The site on this four helix bundle protein from the Patescibacteria group posed a mixed chemical problem. A binder had to hold a loop rich in proline and lysine while covering helices where aromatic rings lay among charges of both signs. Burying the nonpolar surface risked leaving those charges without water or a partner.

The starting design was a 79-residue minibinder, and each variant was made from the best design so far, called the parent sequence. All structures and outcomes here were computed, and none was measured experimentally.

Target sequence: MTYYKKPFTPKKPVRTFRDLEIYQKTIECAVLIAKHIAPALVKLKYPYAEKLADRSLAVPLLVAEAHSLRFADFALGVGYLEKAMASANKMVVYLEHAKGLYGAKLDAGLVDDIIGRYVLSRTKMFHLEKSWKRFRAEYADEAKGKGKGGFTY

Starting binder: MRKLSEFTIDELRALPLAELRAVIMQYAEESGLDTTDPDFPDEAGMTPVQAAAFYLAEAMHPEGGDDYDDLFLEAYRRD

The predicted pose of the binder on its target:
């Protein structure tokens, strides 16, 4: 077996929440759900179709809110990112429940694809939280332990 | 100067700190970040190189995090 190590391939730097892959992927899920999954579930009379659709949009909203607060109120920002992770898990629960009820009456391939995207996105949200905590700890240690002197406001 | 995308991670770890920072800053500018913008480093009192390292770390996180964080934290430190 042979594989190739590739050079480091950096991604576009994140300046705003719109640059985050977890935002981009979860807003795409919300669109796919609103266009294809939720209408099918309404026709099938799934009692949680509206809640499923609402939750799908809540995920990227929470990501955006977390990113907006990560400097101004770190604990609250992390809390919103954790709620985004919980909401991604709730999407998996809704989609698995609907698939279990209706099986072949749904586009199972699309449903399974969206489930996979939420599982992956939740993991990436956790990686982002870990990184935020590492960088925050490094900045906090630097400020406390080294006596930074005069500061730019 | 050699572009950030032309290095392996091991090669980046081997760079002197000043060269690592320069390569990171070059990439940030090539990617459209205006590191001279007064608003660029303002969100946490970061220097331009700190901001570039942080924003790149945020971008690379989906890719597994720890190796990239270790690298960008080295550039992020002020010493």
């Amino acid at each position: 077996m042979t594989y190739y190590k590739k050079p480091f391939t950096p991604k576009k730097p994140v300046r705003t929440f719109r640059d985050l892959e977890i935002y981009q992927k979860t807003i795409e899920c919300a669109v796919l759900i609103a266009k294809h999954i939720a209408p099918a579930l309404v026709k099938l009379k799934y009692p949680y179709a509206e809640k499923l659709a609402d939750r799908s949009l809540a995920v990227p909203l929470l990501v955006a809110e977390a990113h907006s607060l990560r400097f101004a109120d770190f604990a609250l920002g992390v809390g919103y990112l954790e709620k985004a992770m919980a909401s991604a898990n709730k999407m998996v629960v809704y989609l698995e429940h609907a698939k279990g009820l209706y099986g072949a009456k749904l586009d199972a391939g699309l449903v399974d694809d969206i489930i996979g995207r939420y599982v992956l996105s939740r993991t990436k949200m956790f990686h982002l939280e870990k990184s935020w905590k590492r960088f925050r700890a490094e900045y906090a240690d630097e400020a406390k332990g080294k006596g930074k002197g005069g500061f730019t406001y | 100067m050699r572009k950030l995308s032309e290095f392996t991670i091991d090669e980046l770890r081997a760079l002197p700190l000043a060269e690592l920072r320069a390569v990171i800053m070059q990439y940030a500018e090539e990617s459209g970040l205006d590191t001279t913008d007064p608003d660029f480093p303002d969100e946490a009192g970061m220097t331009p190189v700190q901001a570039a390292a942080f924003y790149l770390a945020e971008a690379m996180h989906p890719e597994g995090g720890d190796d990239y964080d270790d690298l960008f934290l080295e550039a992020y430190r002020r010493d």

## Variant 1: I9L

Under the I9L variant, predicted interaction with the target was essentially unaffected. Isoleucine in the binder's first helix had rested on target F8, whereas leucine only grazed target K6 and F8. The parent sequence was kept.

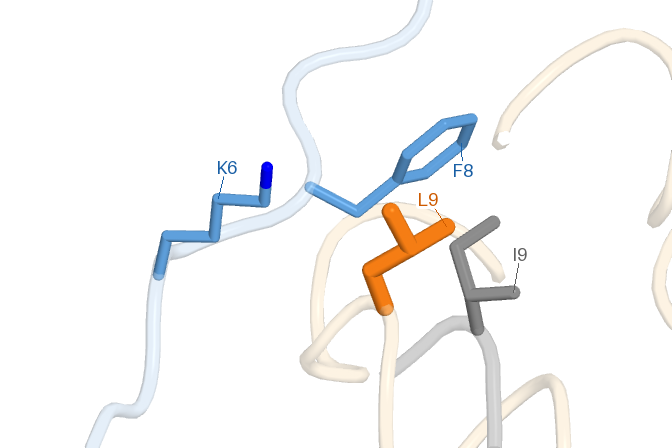
I9L beside target K6 and F8, with the old side chain gray, the new one orange and target residues blue. Dashes in these pictures mark polar contacts in a single prediction; some don't hold up in repeat predictions, and the text doesn't count them.

## Variant 2: L33G

The finding for L33G was that it left modelled binding about the same. This loop leucine had lain against target P13 and R15, and glycine only brushed R15, so that packing appeared dispensable. The change was not kept.

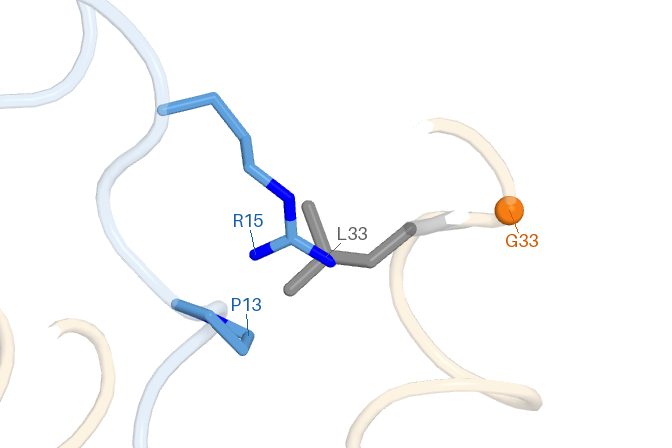
L33G beside target P13 and R15.

## Variant 3: I9Y

Following I9Y, the target was predicted to be bound about as well as by the parent sequence, which stayed. The larger ring met target Y4 instead of F8, perhaps trading one nonpolar contact for a comparable one.

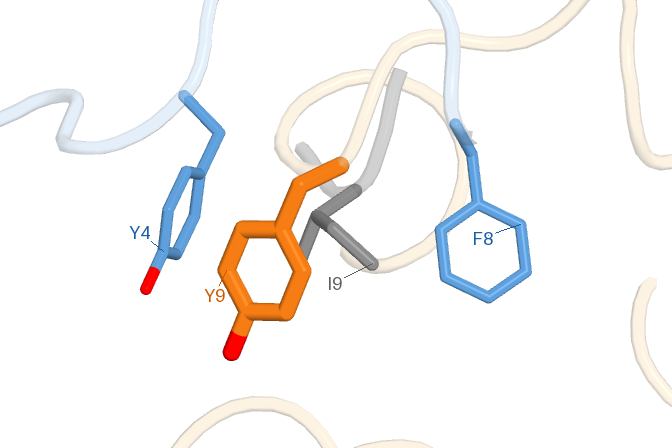
I9Y with target Y4 and F8.

## Variant 4: F40W

With F40W in place, the binder matched the parent sequence in predicted binding and did not replace it. The loop phenylalanine had scarcely reached target R15, and tryptophan found no lasting contact for its extra surface.

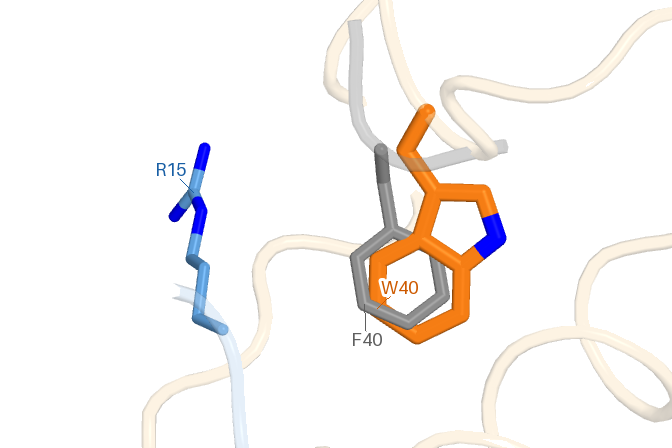
F40W near target R15.

## Variant 5: Y76L

The binder carrying Y76L underperformed the parent sequence in computed binding and was dropped. Tyrosine in binder helix 4 had covered target F135, E138 and Y139. Leucine lost E138, and neighbouring binder R77 and R78 also lost packing, suggesting that the ring supported this end of the interface.

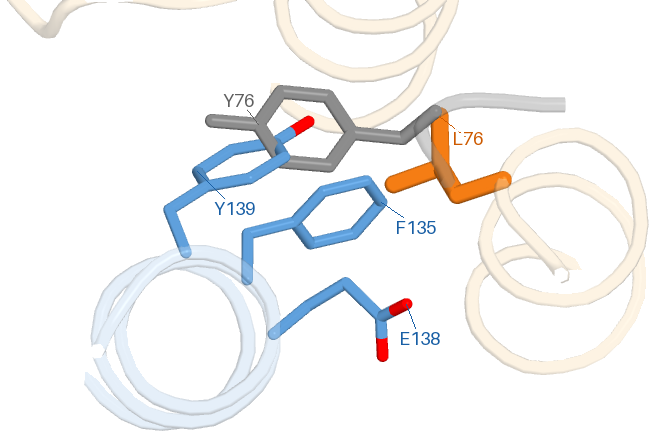
Y76L with target F135, E138 and Y139.

## Variant 6: P62S

As for P62S, the binder ended up with better predicted binding and became the parent sequence. Serine in helix 3 kept proline's contacts with target E21 and K124 and added hydrogen bonds to target K11 and E21. A hydroxyl plausibly suited these charged neighbours better than a nonpolar ring. Binder H61 also shifted its packing from target H127 to L20 and E21.

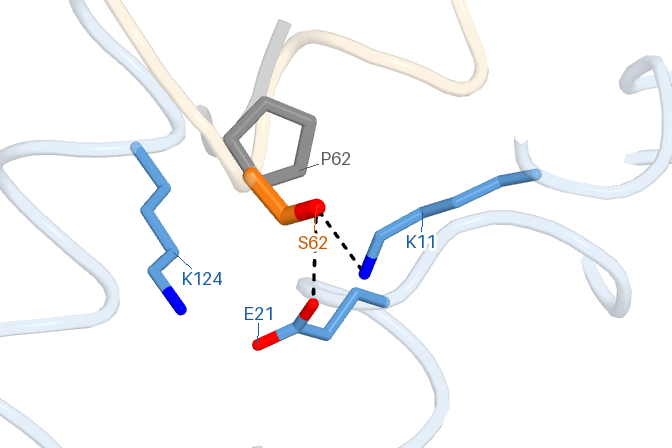
P62S among target K11, E21 and K124.

## Variant 7: G64A

Under G64A, modelled binding was neither favoured nor disfavoured, and glycine stayed. This loop position had only skimmed target H127, and the added methyl group found no steady partner.

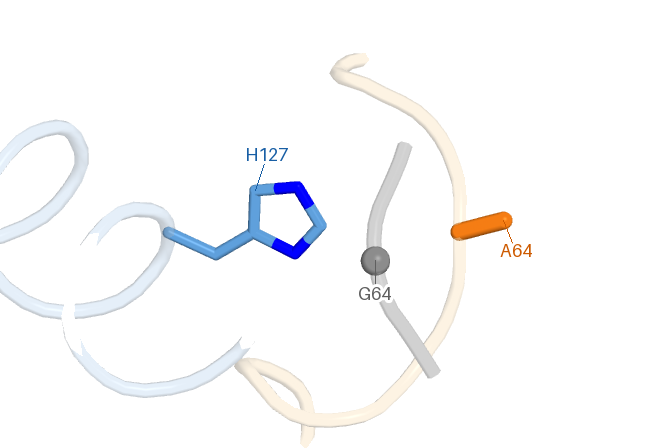
G64A near target H127.

## Variant 8: F7Y

The thing to know about F7Y was that it left the predicted interaction alone. This loop residue hydrogen-bonded to target F8 from backbone to backbone, which either side chain allowed. The parent sequence was unchanged.

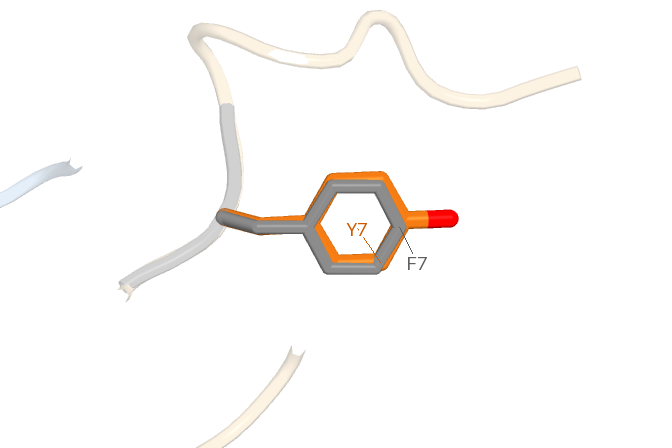
F7Y, with no target residue close enough to be drawn.

## Variant 9: Y76R

Following Y76R, the target was expected to be bound far worse, and the change was discarded. Arginine still touched target F135 and E138, adding a hydrogen bond to the F135 backbone and a salt bridge to target E142. However, binder R77 lost its salt bridge to target E138. The new polar contacts apparently could not replace an aromatic ring.

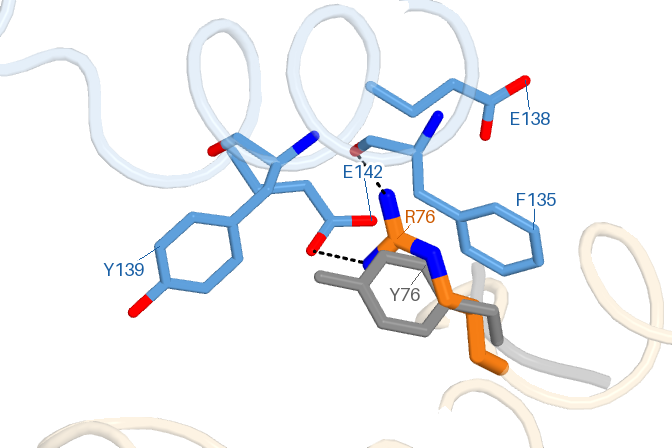
Y76R with target F135, E138, Y139 and E142.

## Variant 10: A59G

With A59G in place, the binder outperformed the parent sequence in predicted binding and replaced it. Alanine in helix 3 had pressed against target K11 and P13, while glycine lightly touched target K11, K12 and V14. Binder H61 gained hydrogen bonds to the backbone of target E21 and I22, and the binder's F40 backbone gained one to target R15. Removing the methyl may have let the chains settle together.

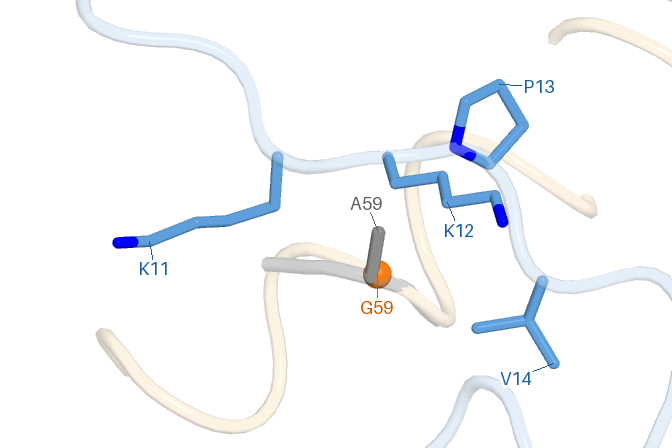
A59G beside target K11, K12, P13 and V14.

## Variant 11: F54L

The binder carrying F54L roughly equalled the parent sequence in modelled binding and was set aside. In helix 3, leucine kept phenylalanine's contacts with target F71 and F135 but lost R70 and W132. A smaller hydrophobic group seemed sufficient.

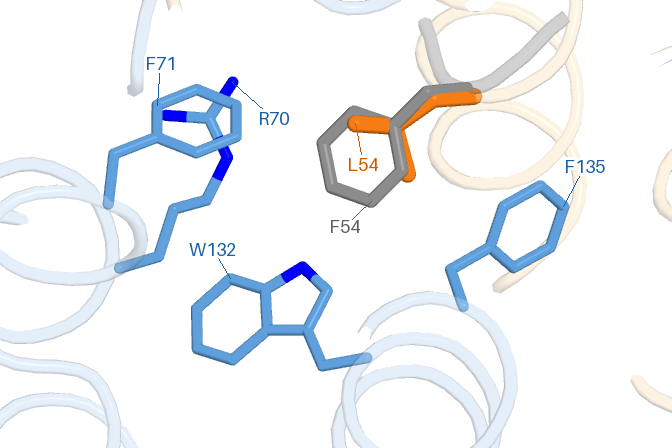
F54L among target R70, F71, W132 and F135.

## Variant 12: D67G

As for D67G, predicted binding ended up worse, so aspartate stayed. Neither residue held a steady target contact, leaving no direct explanation. Glycine may have loosened binder helix 4, and binder H61 did lose its hydrogen bonds to target E21 and I22.

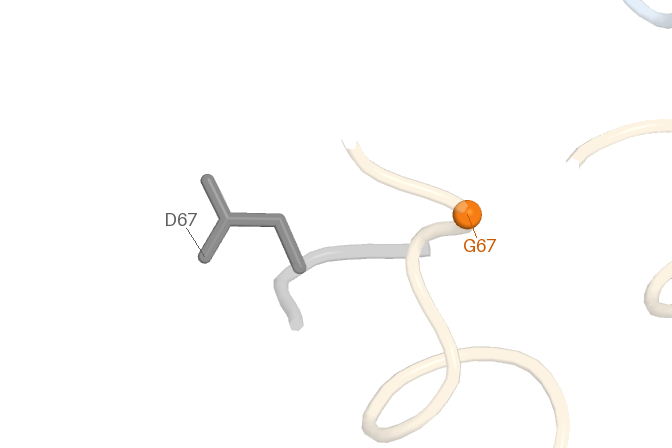
D67G, with the old binder laid onto the new pose and no target residue close enough to be drawn.

## Variant 13: S5F

Under the S5F variant, computed binding was about the same, and serine was retained. Both side chains sat against target P10 from the binder's first loop, and the ring reached no additional partner.

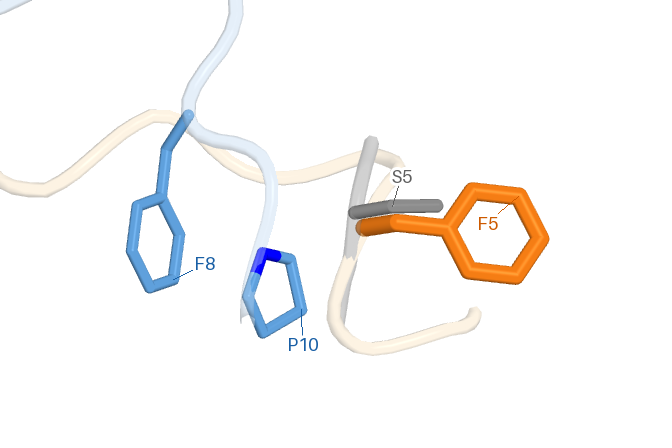
S5F with target F8 and P10.

## Variant 14: G59D

The finding for G59D was that it greatly weakened the predicted interaction, so glycine stayed. Aspartate replaced glycine's light contacts with a salt bridge to target R15, but binder L33 and F40 lost their hold on that arginine. Since glycine had also beaten alanine, this position probably had little room for a side chain.

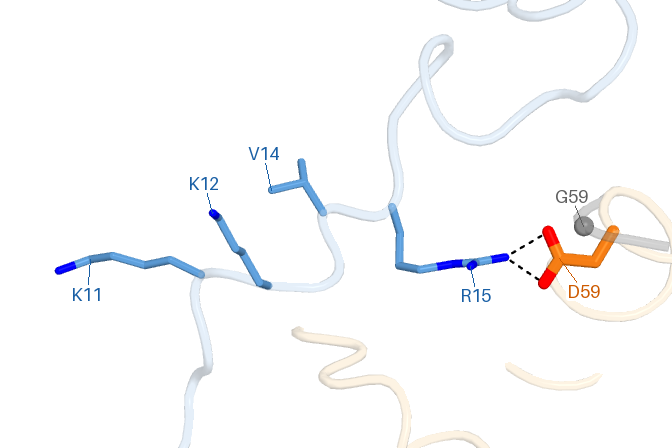
G59D beside target K11, K12, V14 and R15.

## Variant 15: Y76N

Following Y76N, modelled binding was far worse than for the parent sequence, which was kept. Asparagine still met target F135 and Y139 and hydrogen-bonded to the latter, but lost target E138. Binder H61 again lost its bonds to the target backbone. A small amide seemed a poor substitute for tyrosine's broad face.

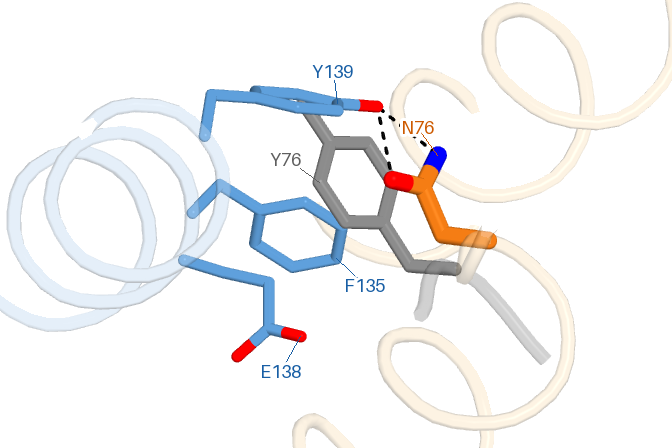
Y76N with target F135, E138 and Y139.

## Variant 16: D42L and Y76Q

With D42L and Y76Q in place, the binder underperformed the parent sequence in predicted binding, and neither was kept. Leucine in the binder loop retained contact with target F71 but gave up aspartate's salt bridges to target R15 and R70. Glutamine kept only target F135 among tyrosine's partners. Either loss could have been responsible.

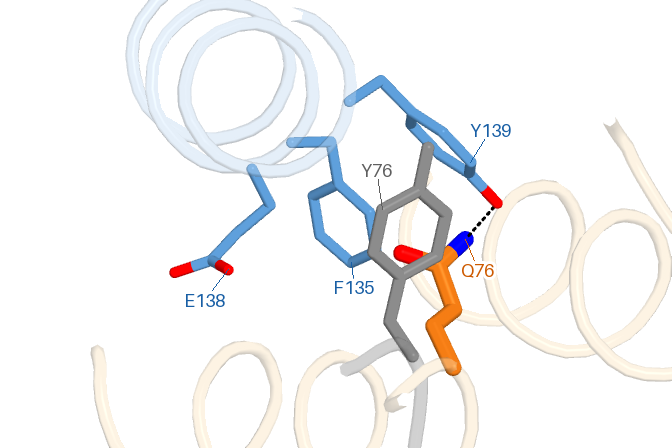
Y76Q with target F135, E138 and Y139.

## Variant 17: F7Y and F72Y

The binder carrying F7Y and F72Y surpassed the parent sequence in computed binding, and both changes were carried forward. Binder Y7 kept the backbone bond to target F8, and Y72 in helix 4 still lay against that ring, now joined by binder I9 and L71. F7Y alone had been neutral in an earlier parent, hinting at F72Y or the combination, but F72Y was never tried alone.

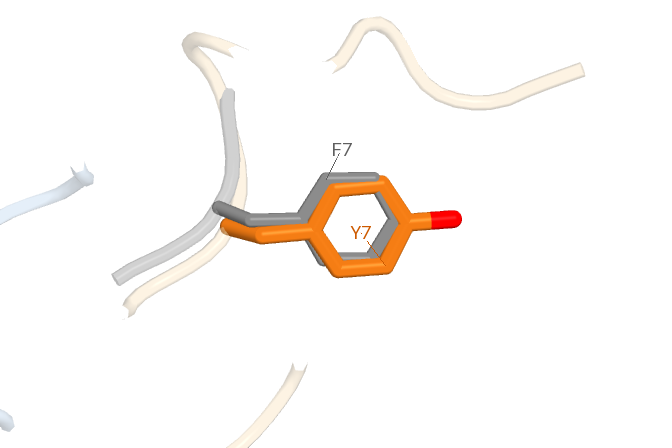
F7Y, with no target residue near enough to appear.

## Variant 18: L73W

As for L73W, the binder ended up far worse in predicted binding, and leucine stayed. Tryptophan in helix 4 met the same target residues, R134, F135 and E138. However, binder D66 lost its salt bridge to target R134, and binder Y76 and R77 lost packing against target E138. The bulky indole probably displaced its neighbours.

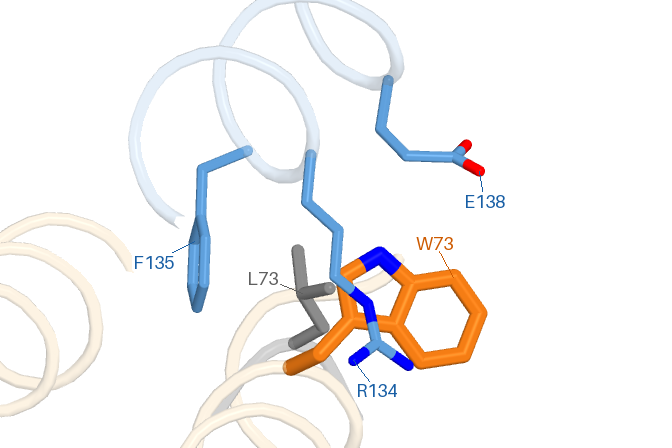
L73W against target R134, F135 and E138.

## Variant 19: Y27H and P41A

Under Y27H and P41A, the modelled interaction was strongly disfavoured, and both were discarded. Tyrosine in binder helix 2 had touched target P10 and K11 and hydrogen-bonded to both backbones. The shorter histidine kept only the P10 packing and the K11 bond. Binder loop position 41 had no steady contact either way, but losing proline could have altered the loop, so the cause remained unresolved.

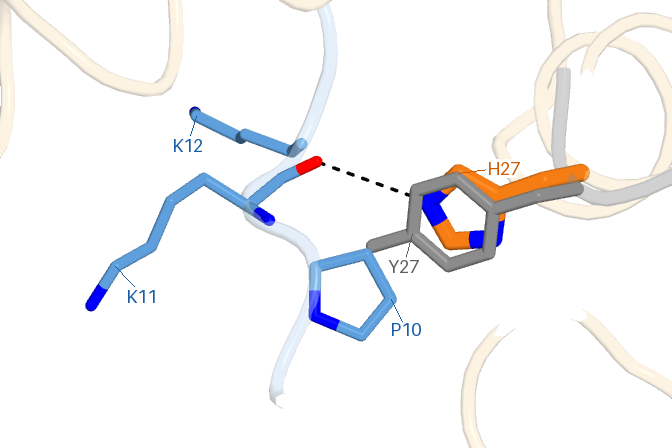
Y27H beside target P10, K11 and K12.

## The resulting binder

The best design carried F7Y, A59G, P62S and F72Y. It was predicted to bind far better than the start, with a confidently modelled interface.

Final sequence: MRKLSEYTIDELRALPLAELRAVIMQYAEESGLDTTDPDFPDEAGMTPVQAAAFYLAEGMHSEGGDDYDDLYLEAYRRD

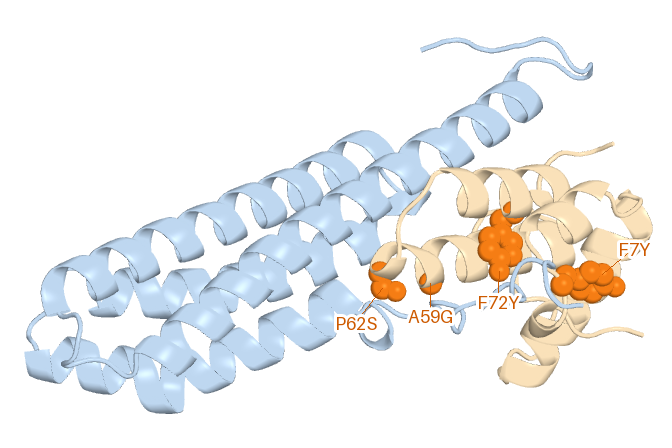
The whole final complex, with the target pale blue, the binder pale orange and side chains that differ from the start as orange spheres.

Along the target's loop, the predictions favoured a nonpolar and aromatic cluster around target F8, including binder L4, L12, M60, Y68 and Y72. Binder Y7, Y27 and Y55 supplied hydrogen bonds to the loop's backbone. In binder helix 3, they favoured glycine at 59 and a small polar serine at 62, while binder E58 paired with target R70 and W132. Position 54 accepted either hydrophobic residue tried.

In binder helix 4, the predictions favoured moderately sized leucine at 73 and aromatic tyrosine at 76 against target F135 and E138. Complementary charges flanked them, with binder D66 and D70 facing target K130 and R134, and binder R77 and R78 facing target E138 and E142. The changes to avoid, by these predictions, were aspartate at 59, glycine at 67, tryptophan at 73 and loss of the ring at 76, even where the replacement offered a new salt bridge or hydrogen bond.